Interviewer: The target is a PemK-like protein from Rhodobacterales: MTDSDTPKIGQVWRYPYLWSHEADAGRIEGAKQRPTAVSLLTTNKEGEDVVMLVPLTTLDPAGNPFAVKVPETELRRAGLDPAVQAWVIANEYNFEAYKRTYYLEPGAHQGQFSSMFIKLVQGKMVEAIKSRKAKGVSRN

The starting minibinder is: QLTFEEYAKDAVEYIKRAKAKGISDAAILVAVDHEYRPDMSESDHDDLMELVQEILASGGDPDDVLEAFLRRRAQ

The two are predicted to dock like this:
């Protein structure tokens, strides 16, 4: 993996995101590529580089306190149509050791959220974790 | 089969390594939540997450925070 292929916090990728309810139903692959944000970078217990990815949706998530509406300026940064409302869902994520797997493909990178916006998303993820409302899905 | 204390010690060592690599507190919290959930009961995992939050908030020696936590848990 070259440096240009390394995920960076705030980047938006077309990614085969696997929703937590799909994983609970026994699915192991996402149905389609969808806009997905790199929220956090870390290592796993084995020391491998890991990306945490959160999904975007255009379906109004009314009642979900962990949904973050994406402002028009951030939609443009992300390479998305600013005329179409979208939200980041911060109470679930995919967890991938991206150097070992191939779901992050070259050419799938569409744009990048500002540091201010992705920090807001990270804060909602932490809130979800602390209230025990978050679900993670491993992609390996 | 590992005990809660053994998993908590393992998590403390992970936190030390992650901090040494410059990994953010948010990333550490989410990673521990994810990595240790399959290994533990829901109750023990909740306790682990409380310990991790105390460690990240303290700024002190994680081993001291762990020792104090284990004493309280045993009561």
């Amino acid at each position: 993996m070259t440096d240009s292929d390394t995920p960076k916090i705030g980047q938006v990728w077309r990614y085969p995101y696997l929703w937590s309810h799909e994983a609970d139903a026994g699915r192991i692959e996402g149905a389609k590529q969808r806009p997905t944000a790199v929220s956090l970078l870390t290592t796993n217990k084995e020391g491998e580089d890991v990306v945490m990815l959160v999904p975007l949706t255009t379906l109004d998530p009314a009642g979900n306190p962990f949904a973050v509406k994406v402002p028009e300026t951030e939609l443009r940064r992300a390479g998305l149509d600013p005329a179409v409302q979208a939200w980041v869902i911060a109470n679930e994520y995919n967890f991938e050791a991206y150097k070992r797997t191939y779901y992050l493909e070259p050419g799938a990178h569409q744009g990048q959220f500002s540091s201010m916006f992705i920090k807001l998303v990270q804060g909602k993820m932490v809130e979800a974790i602390k209230s025990r409302k978050a679900k993670g899905v491993s992609r390996n | 089969q590992l005990t809660f204390e053994e998993y908590a010690k393992d998590a403390v060592e992970y936190i030390k390594r992650a901090k040494a690599k410059g990994i953010s507190d948010a990333a550490i919290l989410v990673a521990v939540d994810h990595e240790y959930r399959p290994d533990m009961s829901e109750s023990d995992h909740d306790d682990l997450m409380e310990l991790v939050q105390e460690i990240l908030a303290s700024g002190g020696d994680p081993d001291d925070v762990l020792e104090a936590f284990l004493r309280r848990r045993a009561q």

Designer: Every structure and binding effect here is computed, not measured.

Interviewer: What does A27V+M49K+E50D do?

Designer: A27, in helix 2, rests on the target's L40, while M49 and E50, in helix 3, graze its I129 and R132. The design is predicted to bind far more weakly and is dropped. No reliable binding pose emerges, so the cause is unclear.

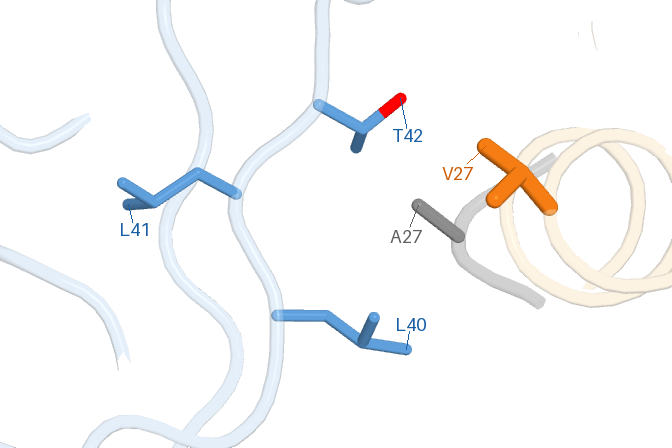
A27V near the target's L40, L41 and T42, with old side chains gray, new ones orange and target residues blue. Each close-up shows one of several predicted models, with close polar atoms joined by dashes; only those that persist from model to model count as bonds in the text.

Interviewer: And E50D+D63S?

Designer: E50 skims the target's R132; D63, in helix 4, has no lasting contact. The calculation favors this pair, making it the baseline. D50 forms a salt bridge with R132, the likelier contributor since S63 stays off the interface.

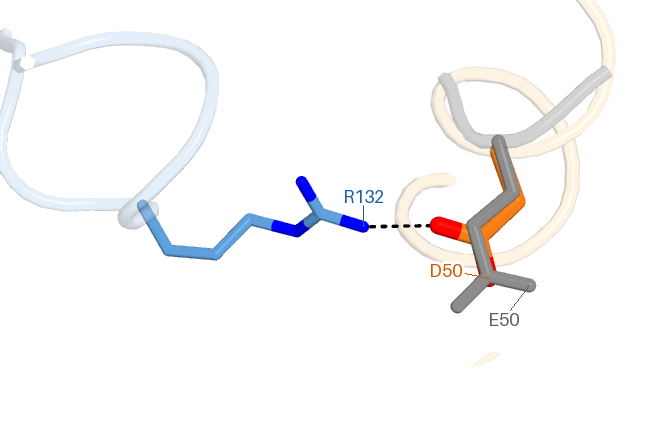
E50D beside the target's R132.

Interviewer: What about A31S+D33H+Q53E?

Designer: In helix 2, A31 brushes the target's T42 and D33 meets its I129; Q53, in helix 3, lies against its K130. Tighter binding is predicted, and all three carry forward. S31 hydrogen-bonds to T42, H33 stays on I129, and E53 adds a salt bridge to R132. Both new polar links plausibly help.

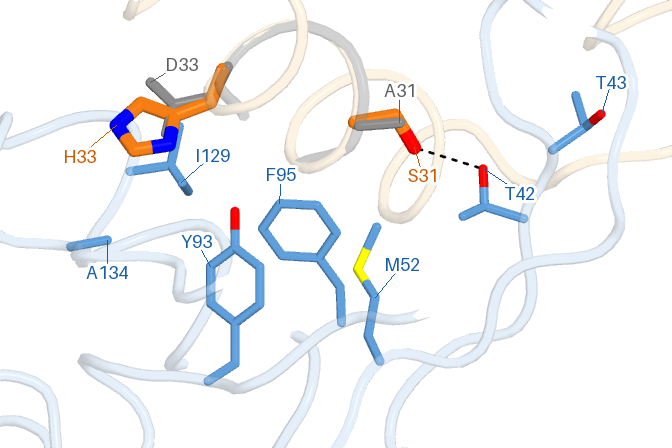
A31S and D33H with the target's T42, Y93 and I129.

Interviewer: How does V30T+S31T+Y36D fare?

Designer: All sit in helix 2. V30 contacts the target's L40, M52, Y93 and I129, S31 bonds to T42, and Y36 leans on K45. I expect a weaker binder, so the baseline stays. T30 loses L40, T31 loses the hydrogen bond, and D36 lets go of K45; any could matter.

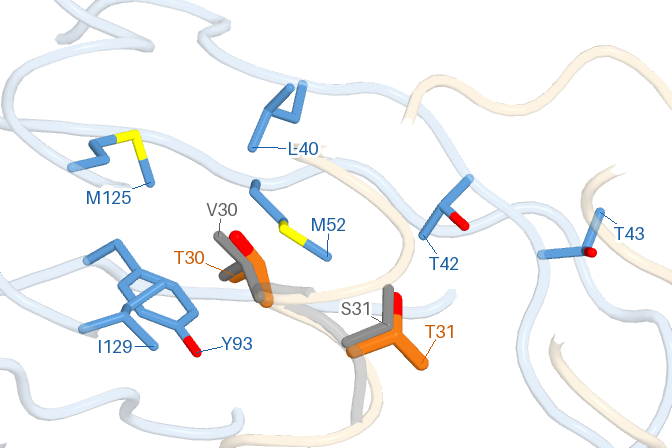
V30T and S31T near the target's L40, T42 and M52.

Interviewer: Suppose we take A27S+V30N.

Designer: Both old side chains touch the target's L40, with V30 inside that largely hydrophobic patch. The calculation disfavors the pair. S27 bonds to the target's L41 backbone and the backbone of N30 to its Y93, but burying polar side chains may cost more than those bonds return.

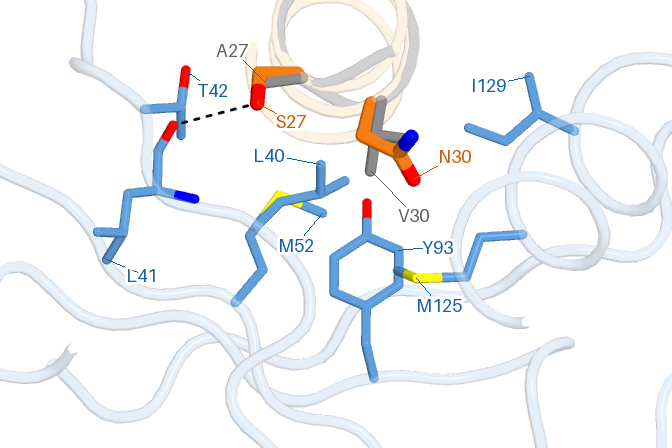
A27S and V30N around the target's L40, L41 and Y93.

Interviewer: And L29F+V30P?

Designer: L29, next to V30 in helix 2, lies across the target's helical V126, I129 and K130. Binding is predicted to weaken. F29 keeps those partners, but P30 loses Y93. Proline lacks a backbone amide hydrogen and may distort the helix.

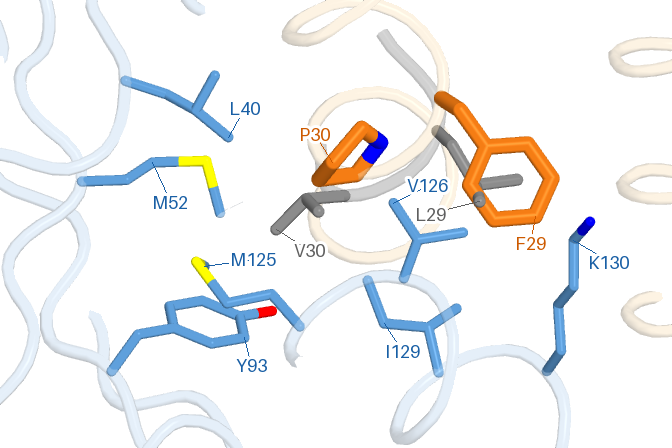
L29F and V30P facing the target's Y93, V126, I129 and K130.

Interviewer: What happens with Y14D+L29M+H33N?

Designer: Y14, in helix 1, hydrogen-bonds to the target's T42 and T43 backbone; L29 and H33 share its I129. This is expected to be a weaker binder. D14 trades those bonds for a salt bridge to K45, N33 stays on I129, and M29 retains only I129. The new charge pair apparently cannot cover the losses.

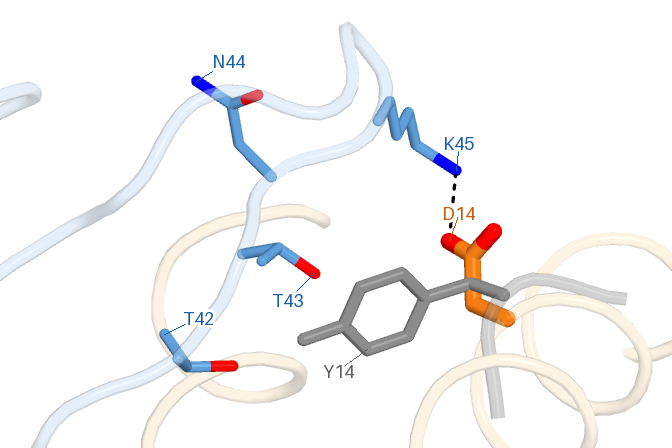
Y14D beside the target's T42, T43, N44 and K45.

Interviewer: How about V30A+H34S+D46N?

Designer: V30 occupies the hydrophobic patch, H34 bonds to the target's Y93 and touches F95, and D46, in helix 3, forms a salt bridge with R132. The design is predicted to bind more tightly and becomes the baseline. A30 touches only M52, S34 still meets both rings, and N46 keeps a backbone bond to R132. The binder's H33 gains hydrogen bonds to Y93 and the A134 backbone, so smaller neighbors may let it settle in.

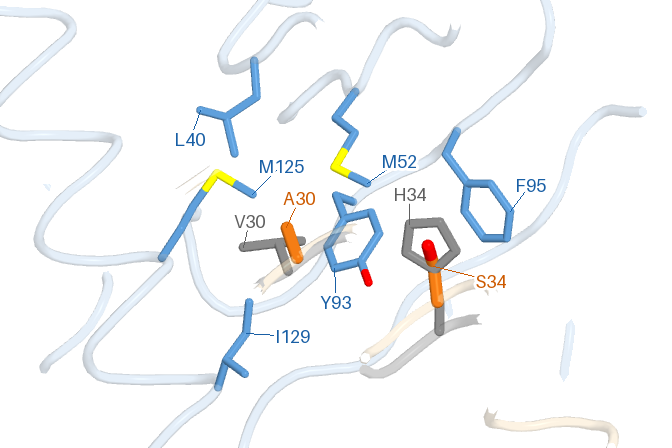
V30A and H34S near the target's M52, Y93 and F95.

Interviewer: What comes of L29I+E35A+N46M?

Designer: L29 spans the target's helix, E35 in helix 2 contacts its N44 and K45 near the like-charged E46, and N46 holds R132. The calculation disfavors this design. I29 reaches only I129 and A35 scarcely meets K45. M46 keeps its contacts, but the binder's E53 loses its salt bridge. Reduced packing probably contributes.

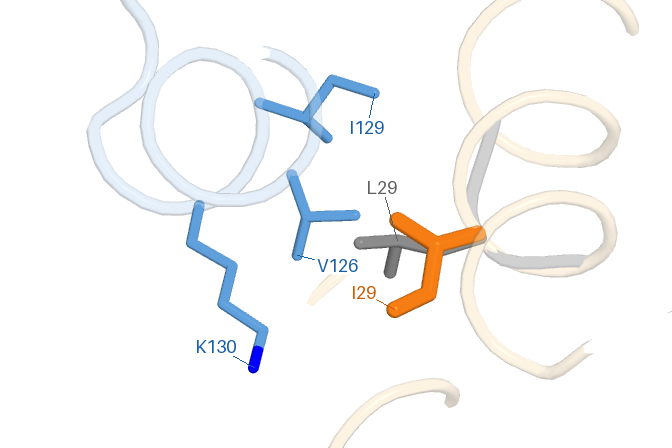
L29I against the target's V126, I129 and K130.

Interviewer: And H33D+N46D+G60E?

Designer: H33 nestles among the target's Y93, I129, A134 and K135, N46 adjoins R132, and G60 sits in a loop off the interface. Weaker binding is predicted. D46 restores a salt bridge and E60 contacts nothing. D33 keeps Y93 and I129 but loses A134 and K135, suggesting that histidine's ring fills this spot better.

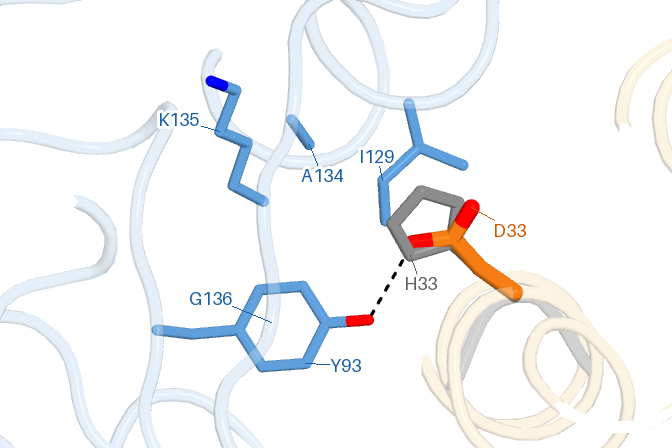
H33D among the target's Y93, I129, A134 and K135.

Interviewer: Where does A27L+D39S+M49F land?

Designer: A27 now only grazes the target's L40 to T42, D39 in helix 2 pairs with its K45, and M49 brushes I129 and R132. I expect a much weaker binder. L27 and F49 add packing, while S39 loses the salt bridge and the binder's Y14 loses its T42 bond. The extra bulk may push the helices out of place.

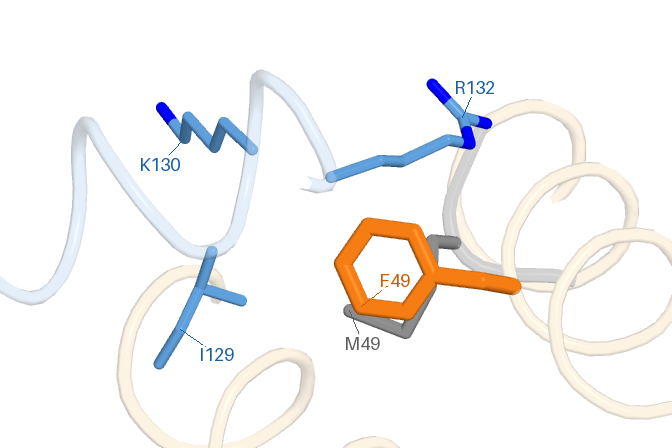
M49F near the target's I129, K130 and R132.

Interviewer: What about S31D+D39L+E53Y?

Designer: These bond to the target's T42, K45 and R132, respectively. The design is predicted to bind more weakly. D31 merely touches T42, L39 hardly reaches K45, and Y53 bonds to K130 instead of R132. Losing the original polar links is a plausible cause.

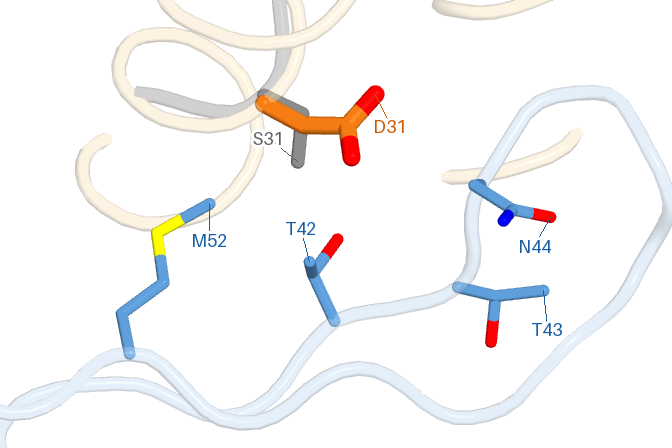
S31D beside the target's T42, T43, N44 and M52.

Interviewer: And A30K+R71K?

Designer: A30 rests on the target's M52; R71, in helix 4, has no stable partner. The calculation strongly disfavors this pair and finds no trustworthy complex. A long, charged lysine probably cannot fit the hydrophobic patch.

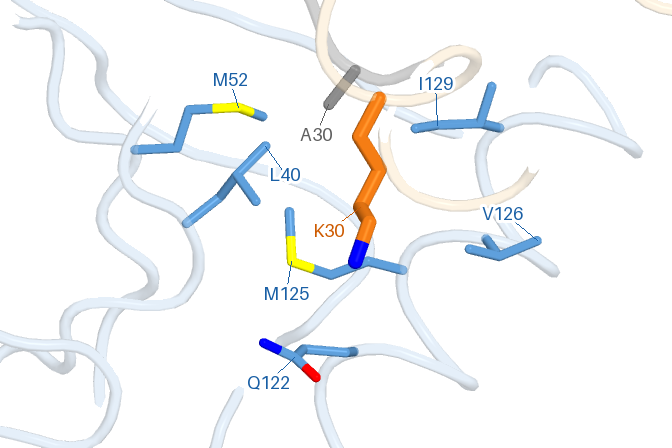
A30K near the target's L40, M52 and I129.

Interviewer: What does D10N+Y14F+K21E give?

Designer: In helix 1, D10 skims the target's K45, Y14 bonds to T42 and T43, and K21 brushes T43 and G47. The expectation is a weaker binder. N10 loses contact and E21 remains peripheral. F14 still meets T43 and N44 but cannot make tyrosine's hydrogen bonds, which suggests the hydroxyl matters.

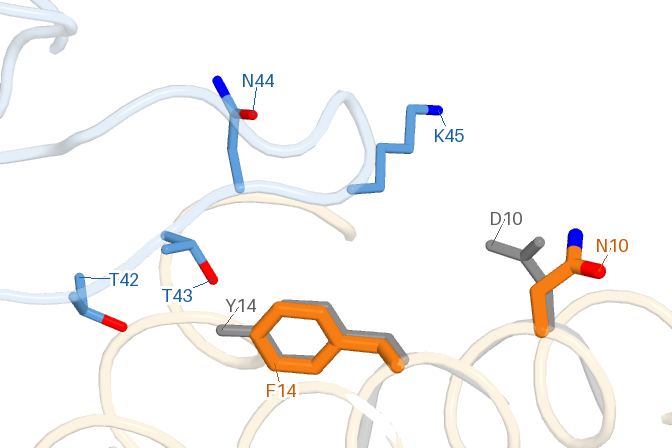
D10N and Y14F by the target's T42, T43, N44 and K45.

Interviewer: How does I23R+L29Q+E53K do?

Designer: I23, in a loop, touches the target's T42, L29 covers its helix, and E53 pairs with R132. Predicted binding is weaker. R23 gains bonds to the target's T42, T43 and D49, but Q29 barely reaches the helix and K53 loses the salt bridge. Lost hydrophobic cover and a positive charge near R132 may outweigh the gains.

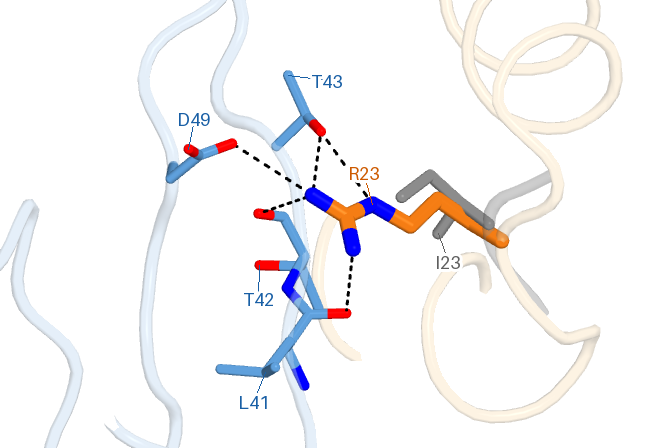
I23R with the target's T42, T43 and D49.

Interviewer: And R17N+A27L+N46D?

Designer: R17, in helix 1, bonds to the target's K45 backbone, A27 grazes L40, and N46 holds R132. This is predicted to bind far more weakly. N17 loses contact, D46 loses the backbone bond, and L27 presses on L40, while the binder's Y14 loses both hydrogen bonds. Crowding at 27 is again a suspect.

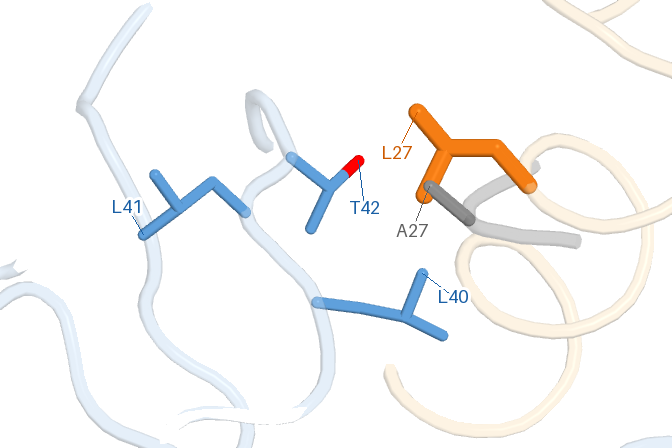
A27L beside the target's L40, L41 and T42.

Interviewer: What about D39A+D50S?

Designer: These aspartates form salt bridges with the target's K45 and R132. Predicted binding is essentially unchanged, and the baseline stays. A39 loses contact, but the binder's D10 takes over K45 and S50 hydrogen-bonds to R132, which may compensate.

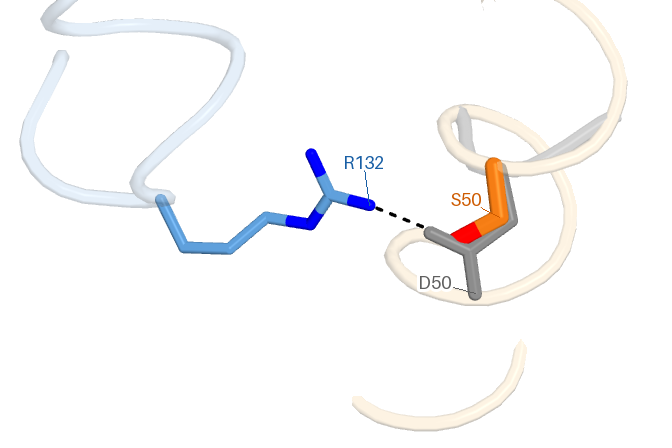
D50S next to the target's R132.

Interviewer: Which design is best overall?

Designer: The one carrying V30A+A31S+D33H+H34S+D46N+E50D+Q53E+D63S, predicted to bind far more tightly than the start, with a confidently modelled interface: QLTFEEYAKDAVEYIKRAKAKGISDAAILASVHSEYRPDMSESDHNDLMDLVEEILASGGDPSDVLEAFLRRRAQ

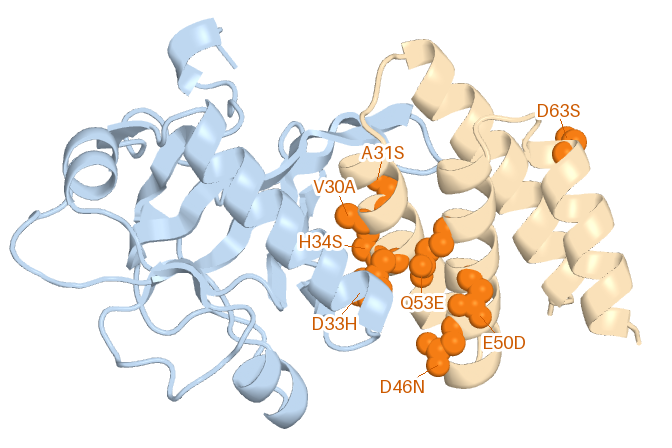
The final complex, with the target pale blue, the binder pale orange and changed side chains as orange spheres.

Interviewer: So what does this target want from a binder?

Designer: Swaps came in groups, so individual roles are inferred. The predictions favor a close-fitting helix 2, with small residues at 27, 30 and 34, leucine at 29 across the target's V126, I129 and K130, and histidine at 33 between its Y93 and A134. They favor tyrosine at 14 and serine at 31 for bonding to the target's T42, and arginine at 17 for its K45 backbone. Around the target's R132, they favor glutamate at 53, asparagine at 46 and a short polar side chain at 50; the salt bridges from 39 and 50 look replaceable. They disfavor bulk at 27, lysine or proline at 30, and losing the hydroxyl at 14.